Substitutions in a minibinder against polyhydroxyalkanoic acid synthase

The target was polyhydroxyalkanoic acid synthase from an Alphaproteobacteria bacterium.

Target sequence, possibly a single domain: MISRLASPPGIKPGGSAIGNPGVSPHMLTTTEPITVTISHKLGRDGAKRRIDEGLASVRTEVGPYVKTLDYAWNDYRLDFRVVAMMQTITGRIEVYDDFVRIDLELPRLLHLLAKTIQGRIENRAAALLGPPKEKS

Starting binder sequence: QSLRERFAFAYRVAQELQRRNGGSERYAEAAELYARVYILAQEEPVSLEEAVRALERMLEEYEELEREERQ

Predicted complex (target, then binder):
């Protein structure tokens, strides 16, 4: 049987690989990672408050449509888990004085939607952490 | 646009994908999931045609990747 690991186009186009060239880390998981970083000028406590308020709003709106929506803070790190349509998305939000980092793990089934999901998160987070907008 | 309206529109998009492309039960399941996620991710309303065309390209790629994994 021909090994797909010998030829996959995703192993390091451009000729440079960090670490062992024989195995790519993404071939050992069933999830697609997404990382988003959002700058802000709210300070750490202000940003945490805005995020917590935004998540409470999201929970109220989407709760009836999901099986599970859990999140918990530990200081300035929030871990979350969403289950819907037999798919599980997990993630982490880390709040810093002048930026927020969001990491998600998407099910493999959703990998082709990763950029779409990333864009929505970036726009929502930027709106949440930026100055108020007057347009309706 | 309410979340309920978005889900209803996503259902219409999934139905149209299936009508245009026919296909297996697996395609139907992917179309339903993809349409829901895609529509929920949009900031502004999109037309049925725009959504269907974007998702047709994604689902075509999805099916190709599945065939390659089976080889």
């Amino acid at each position: 049987m021909i090994s797909r690991l010998a030829s996959p186009p995703g192993i390091k186009p451009g000729g440079s690989a960090i670490g062992n060239p024989g195995v790519s880390p993404h071939m050992l998981t069933t999830t697609e990672p997404i990382t988003v970083t959002i700058s802000h000028k709210l300070g750490r406590d202000g940003a945490k408050r805005r995020i917590d308020e935004g998540l409470a709003s999201v929970r109220t709106e989407v709760g009836p449509y999901v099986k599970t929506l859990d999140y918990a803070w530990n200081d300035y790190r929030l871990d979350f888990r969403v289950v819907a349509m037999m798919q599980t998305i997990t993630g982490r939000i880390e709040v810093y004085d002048d930026f927020v980092r969001i990491d998600l793990e998407l099910p493999r089934l959703l990998h082709l939607l990763a950029k779409t999901i990333q864009g929505r998160i970036e726009n929502r987070a930027a709106a949440l952490l930026g100055p108020p907008k007057e347009k309706s | 646009q309410s979340l309920r309206e978005r889900f209803a529109f996503a259902y219409r998009v999934a139905q149209e994908l299936q009508r245009r492309n026919g296909g297996s039960e697996r395609y139907a399941e992917a179309a339903e999931l993809y349409a829901r996620v895609y529509i929920l991710a949009q900031e502004e309303p999109v037309s049925l045609e725009e959504a269907v065309r974007a998702l047709e390209r994604m689902l075509e790629e999805y099916e190709e990747l599945e065939r390659e994994e089976r080889q």

All structures and binding changes described here were computed predictions, not laboratory measurements.

The predicted binding outlook for the binder mutant V37I/L40F/E61D was negative. In helix 2, I37 lay against target L110, L113 and I117 as valine had, and F40 only grazed target R120, like the leucine before it. In helix 3, binder D61 kept the contact with target L112. These unchanged contacts did not explain the loss, and the starting design remained the running best.

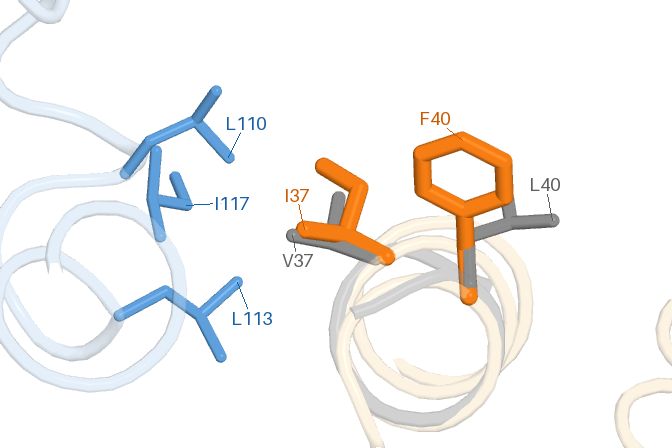
V37I and L40F with target L110, L113 and I117, showing old side chains in gray, new ones in orange and target residues in blue. The close-ups each come from a single predicted structure, whose polar contacts are dashed; some don't hold up in repeat predictions, and the text doesn't count them.

Under Y38F/L40F/E69M, modelled binding to the target was impaired. F38 still met target L113 without its hydroxyl, and F40 now reached target V62. In helix 3, M69 exchanged a salt bridge with target R108 for packing against target P25, L28 and R108. The added nonpolar contact may not have repaid the lost charge pair.

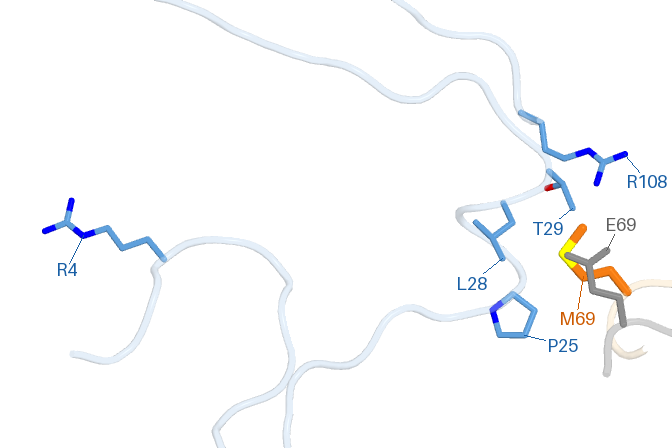
E69M with target P25, L28 and R108.

Recognition of the target was predicted to improve with E29R/M58L/L65R. In helix 3, position 58 moved from target L113 to L112 on becoming leucine, and R65 kept the contact with L112, plausibly through its aliphatic stem. Position 29 in helix 2 had no lasting partner before or after. Either the repacking or the more positive charge could have helped. This mutant became the running best.

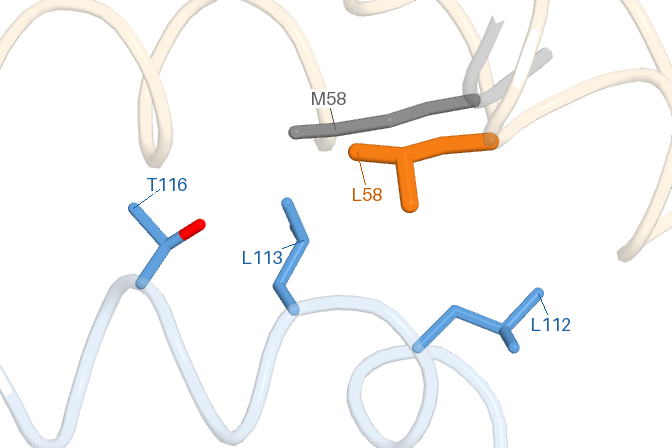
M58L with target L112, L113 and T116.

The E32Y/Y34F/E69D mutant was predicted to bind far less tightly than the running best. Y32 made fuller contact with target M85, and D69 preserved the salt bridge to target R108. F34, however, lacked the hydroxyl for the hydrogen bond from helix 2 to the backbone of target L109, and it also lost target L112. Binder A41 separated from target R120. The missing hydrogen bond was a plausible contributor, since such bonds can fix a ring's position among nonpolar neighbors.

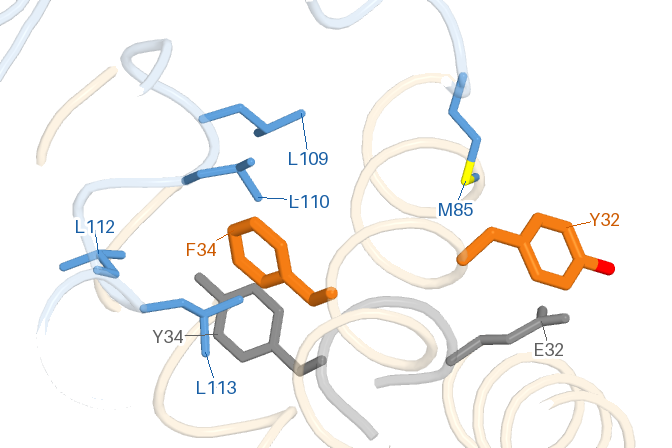
Y34F and E32Y with target M85, L109, L112 and L113.

With R4Q/A41K/E69Q in place, the modelled binder fell far short of the running best. It could not be placed reliably on the target, so only the old contacts offered clues. Binder R4 had brushed target Y65, A41 had sat against target T116 and R120, and E69 had paired with target R108. A lysine beside R120 may have brought crowding and repulsion, while neutral glutamine could not form the salt bridge.

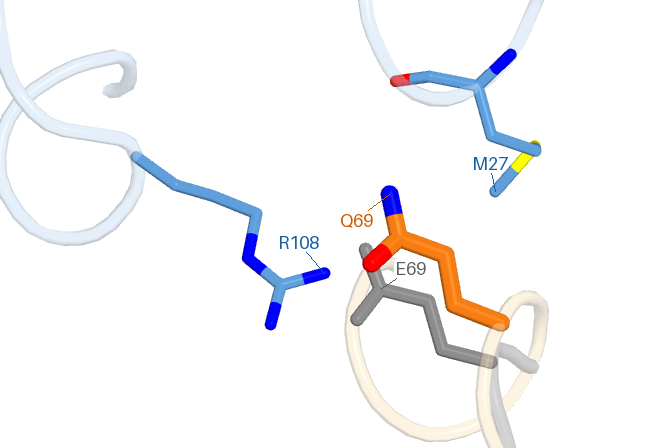
E69Q laid onto the earlier design's pose, with target M27 and R108.

The computed binding outlook for V37Y/A41E/Y62R was strongly negative, and no dependable arrangement of the complex emerged. V37 had fitted against target L113 and I117, A41 against target T116 and R120, and Y62 against target L109. Although glutamate could in principle pair with R120, the larger side chains at 37 and 41 may have lacked room. R62 also put a charge where a ring had covered leucine.

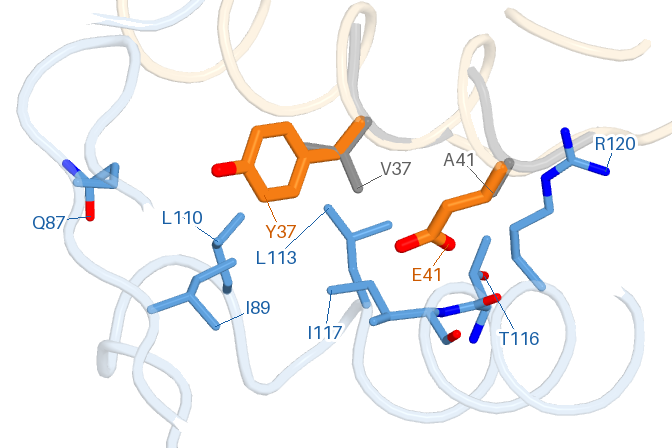
V37Y and A41E laid onto the earlier design's pose, with target L113, T116, I117 and R120.

Predicted binding under Y34A/A41L/R65L was severely impaired, leaving the binder's position uncertain. Alanine removed both the hydrogen bond to target L109 and the ring that had lain among target L109, L112 and L113. L41 added bulk near target T116 and R120. R65L merely restored the starting residue beside target L112, so the helix 2 substitutions were the likelier causes.

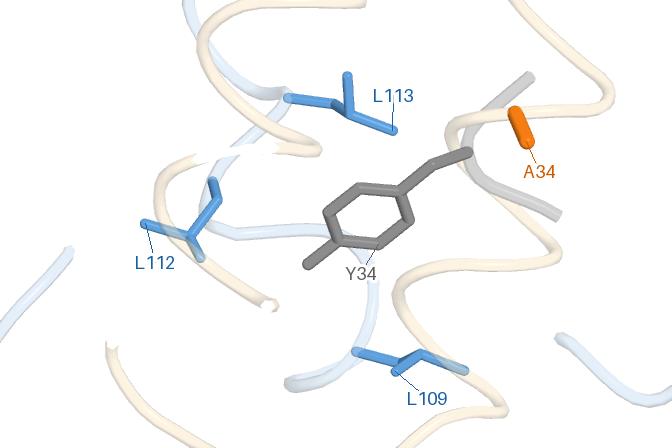
Y34A laid onto the earlier design's pose, with target L109, L112 and L113.

Recognition of the target was expected to deteriorate sharply with L3K/R36E/L58Y, and the new contacts could not be assigned with confidence. In helix 1, L3 had rested against target E61, V62 and Y65, while binder R36 had met target M85 and binder L58 had met target L112. Lysine may have suited the valine and tyrosine poorly, though the charge reversal at 36 or the larger ring at 58 could also have been responsible.

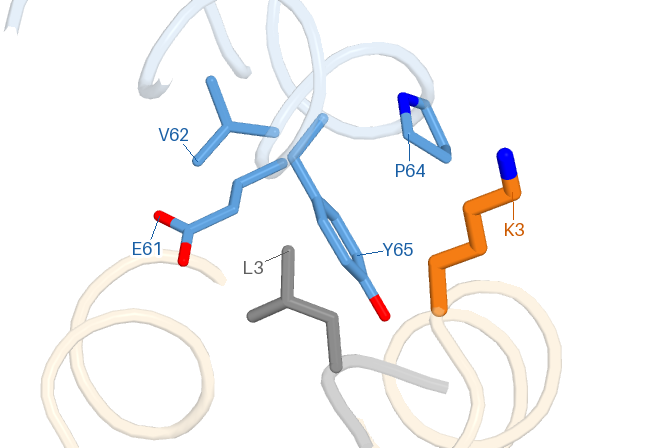
L3K with target E61, V62, P64 and Y65.

The V37N/A41L/E69L mutant bound far less tightly than the running best in the prediction, which gave no trustworthy placement. N37 put a polar amide where valine had met target L113 and I117, L41 enlarged the residue facing target T116 and R120, and L69 removed the charge paired with target R108. Any of these could have contributed.

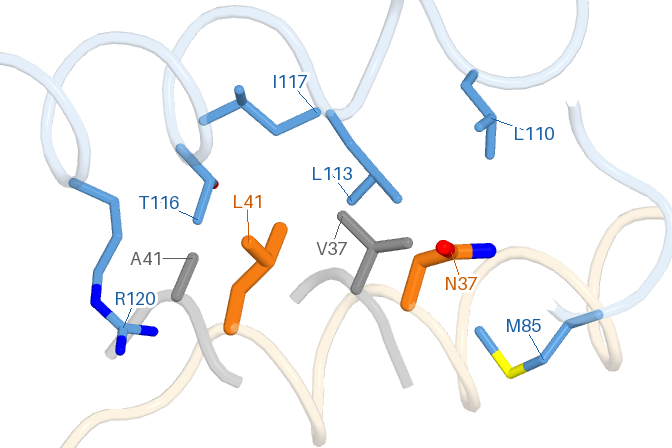
A41L and V37N with target L113, T116, I117 and R120.

With F7H/L33V/R36I in place, the binder was predicted to outbind the running best. H7 kept a ring against target Y65. In helix 2, the shorter V33 retained target M85, Q87 and L109 while giving up L110, and I36 took over arginine's contact with M85. A compact nonpolar side chain may have suited that methionine better, but its effect was not isolated. All three substitutions were carried forward.

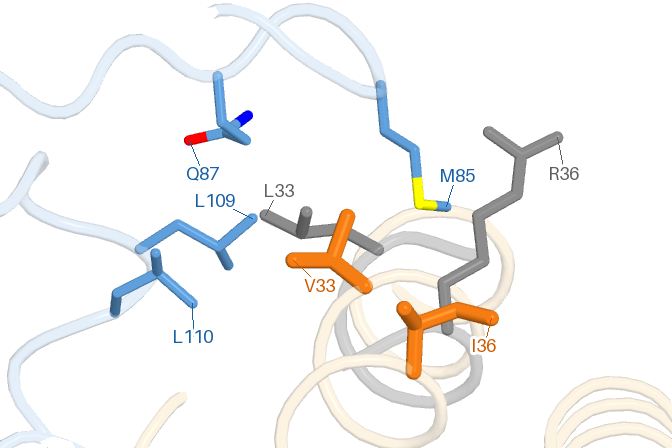
L33V and R36I with target M85, Q87, L109 and L110.

For L40M/A41L/S47P, the predicted binding outlook was strongly negative. L41 reached target T116 and I117 as well as R120, M40 only skimmed R120 as before, and loop position 47 stayed clear of the target. Binder Y34 and V37 gained target L110, and binder R65 gained target H111, but binder E43 lost its hydrogen bond to target N123. The extra packing may have come at the cost of the neighboring loop's fit, which proline could also have disturbed.

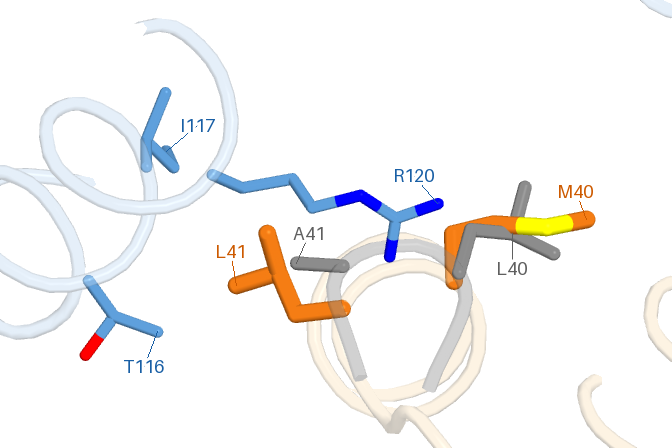
A41L and L40M with target T116, I117 and R120.

Computed binding to the target was greatly impaired under I36Q/V37A/E43D. Q36 still touched target M85, while A37 left target L113 and I117 for L110. In the loop after helix 2, D43 traded the hydrogen bond with target N123 for a salt bridge with target R120. New contacts from binder Y34 to target L110 and binder Y38 to target L113, plus a backbone hydrogen bond between binder L40 and R120, did not compensate. The shorter side chains at 37 and 43 probably could not reach their former partners.

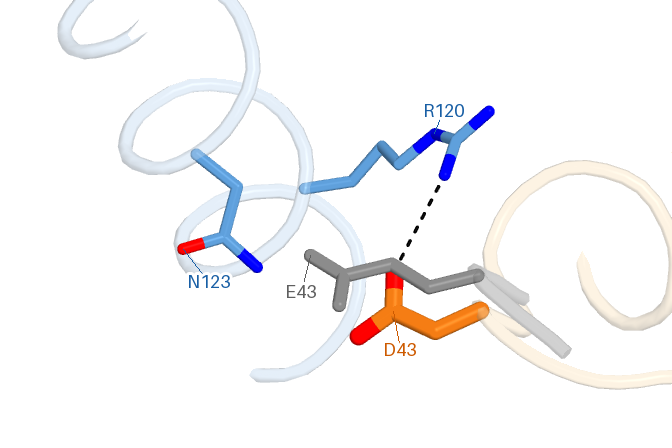
E43D with target R120 and N123.

Recognition was predicted to deteriorate greatly with Y38S/E43Y/E69D, and no convincing bound arrangement was found. In the running best, Y38 had no consistent target partner and E69 only brushed target L28 and R108, whereas E43 was hydrogen bonded to target N123. That pointed toward the bulky tyrosine at 43, although serine at 38 might also have weakened helix 2.

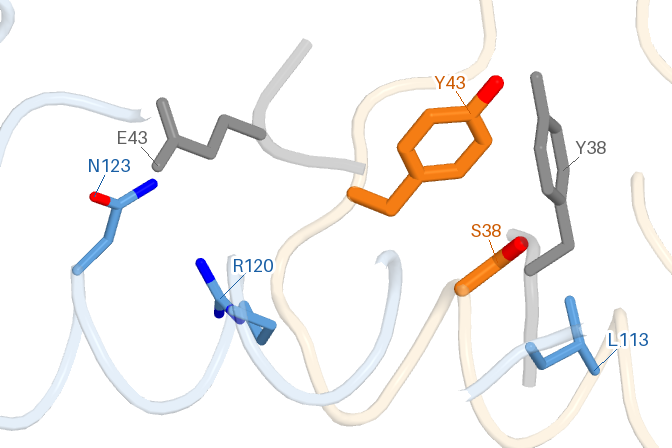
E43Y and Y38S laid onto the earlier design's pose, with target L113, R120 and N123.

The A30M/E32D/L58A mutant was expected to bind much less tightly than the running best, and its placement was unresolved. The old contacts were all light: A30 with target L109, E32 with target M85, and L58 with target L112 and L113. They did not account for so large a loss, which may instead have arisen within the binder's own helical bundle.

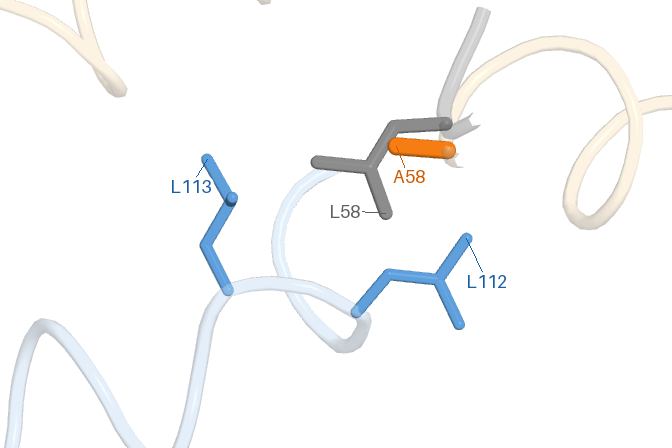
L58A with target L112 and L113.

With A30N/L48H/E60A in place, the modelled binder appeared to outbind the running best. In helix 2, N30 settled against target L109, which alanine had only grazed, and the binder shifted on the target. Positions 48 and 60 in helix 3 had no persistent target contact in either form. The longer reach at 30 may have helped, as might indirect effects of the other two substitutions. This mutant became the running best.

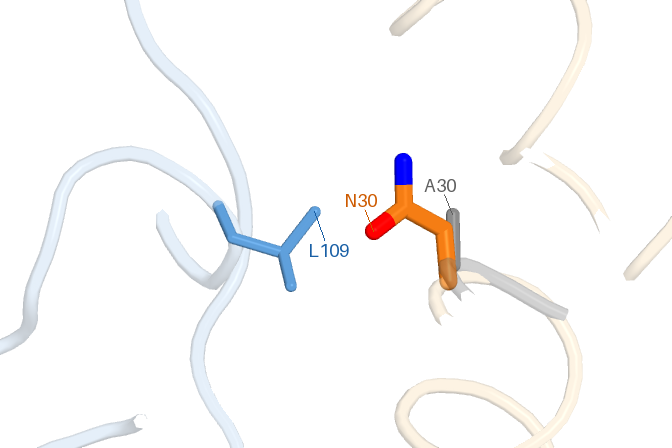
A30N with target L109, the old binder laid onto the new pose.

The predicted binding outlook for V37A/A41L/E64R was negative. A37 lost valine's hold on target L113 and I117, making only light contact with L110 and L113. L41 spread across target L113, T116, I117 and R120, with a backbone hydrogen bond to R120, while position 64 stayed out of the interface. As the binder moved, its E43 packing switched from target N123 to R120, and its Y62 gained target H111. Leucine may have filled some of the space vacated at 37 without matching the original fit.

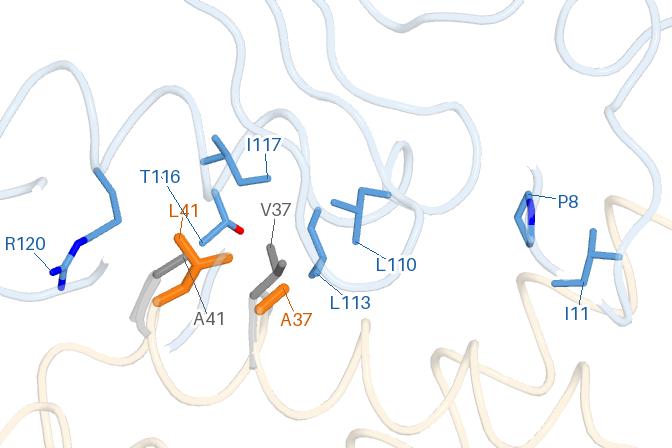
A41L and V37A with target L110, L113, T116, I117 and R120.

Under E32L/Y34A/I36G, predicted binding was impaired. L32 made firmer contact with target M85, but G36 lost that residue. A34 gave up the hydrogen bond and packing with target L109 and scarcely reached target L113. The binder repositioned, bringing its V37 onto target L110 and its L58 onto target L112 and L113. This repacking may explain why the loss was milder than in the earlier mutants lacking Y34.

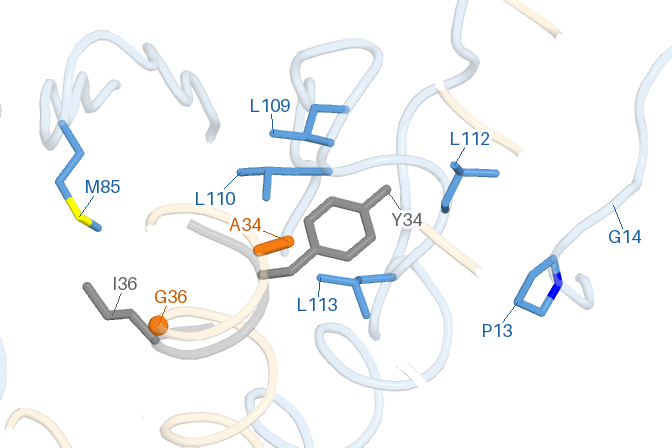
Y34A and I36G with target M85, L109, L110, L112 and L113.

Recognition of the target was expected to deteriorate severely with R4Y/A41S/Q42E. Y4 lost arginine's faint contact with target Y65, S41 loosened against target R120, and loop residue E42 brushed R120 but no longer target T116. The binder shifted, its V33 left target M85, and its E43 lost both a salt bridge to R120 and the hydrogen bond to target N123. A polar residue at 41 or an added acid beside E43 may have unsettled the loop.

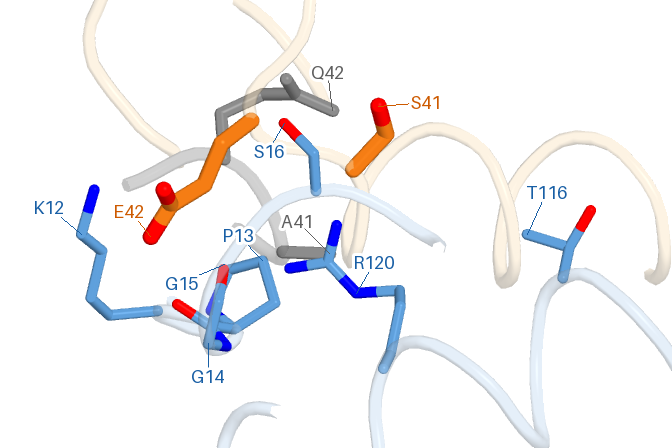
Q42E and A41S with target T116, R120 and the stretch from K12 to S16.

The best design overall combined E29R/M58L/L65R, F7H/L33V/R36I and A30N/L48H/E60A. It was predicted to bind far better than the starting design, and its interface was modelled with confidence.

Final binder sequence: QSLRERHAFAYRVAQELQRRNGGSERYARNAEVYAIVYILAQEEPVSHEEAVRALERLLAEYEEREREERQ

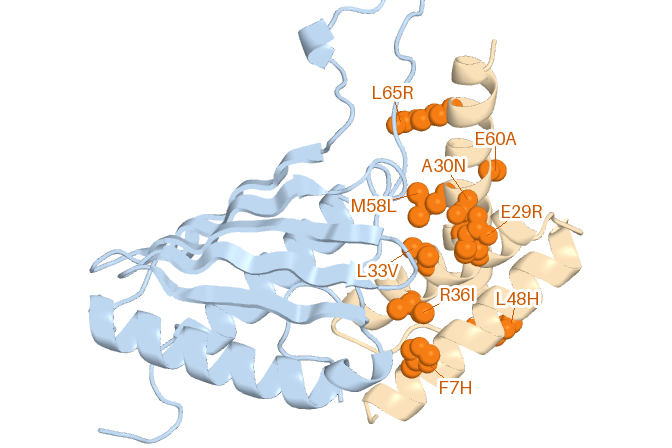
The whole final complex, with the target in pale blue, the binder in pale orange and side chains that differ from the start as orange spheres.

The predictions favored a binder that laid helix 2 closely along the target's nonpolar patch of M85, L109, L113 and I117. On the binder, this meant tyrosine at 34 to pack and to hydrogen bond with the backbone of target L109, valine at 37, alanine at 41, compact nonpolar residues at 33 and 36, and asparagine at 30. Binder L3 and a ring at 7 covered target Y65, binder Y62 met target L109, and binder E61 and R65 met target L112. At the edges, the favored design used glutamates, with E43 engaging target R120 and N123, and E66 and E69 pairing with target R108.

The predictions disfavored mutants that replaced binder Y34, made position 37 larger, smaller or polar, put anything tried in place of A41, or replaced E43 or E69. Because substitutions always came in groups, these preferences were inferences from recurring patterns. Added contact alone was a poor guide, as several mutants gained packing while losing a hydrogen bond or salt bridge and were predicted to bind more weakly.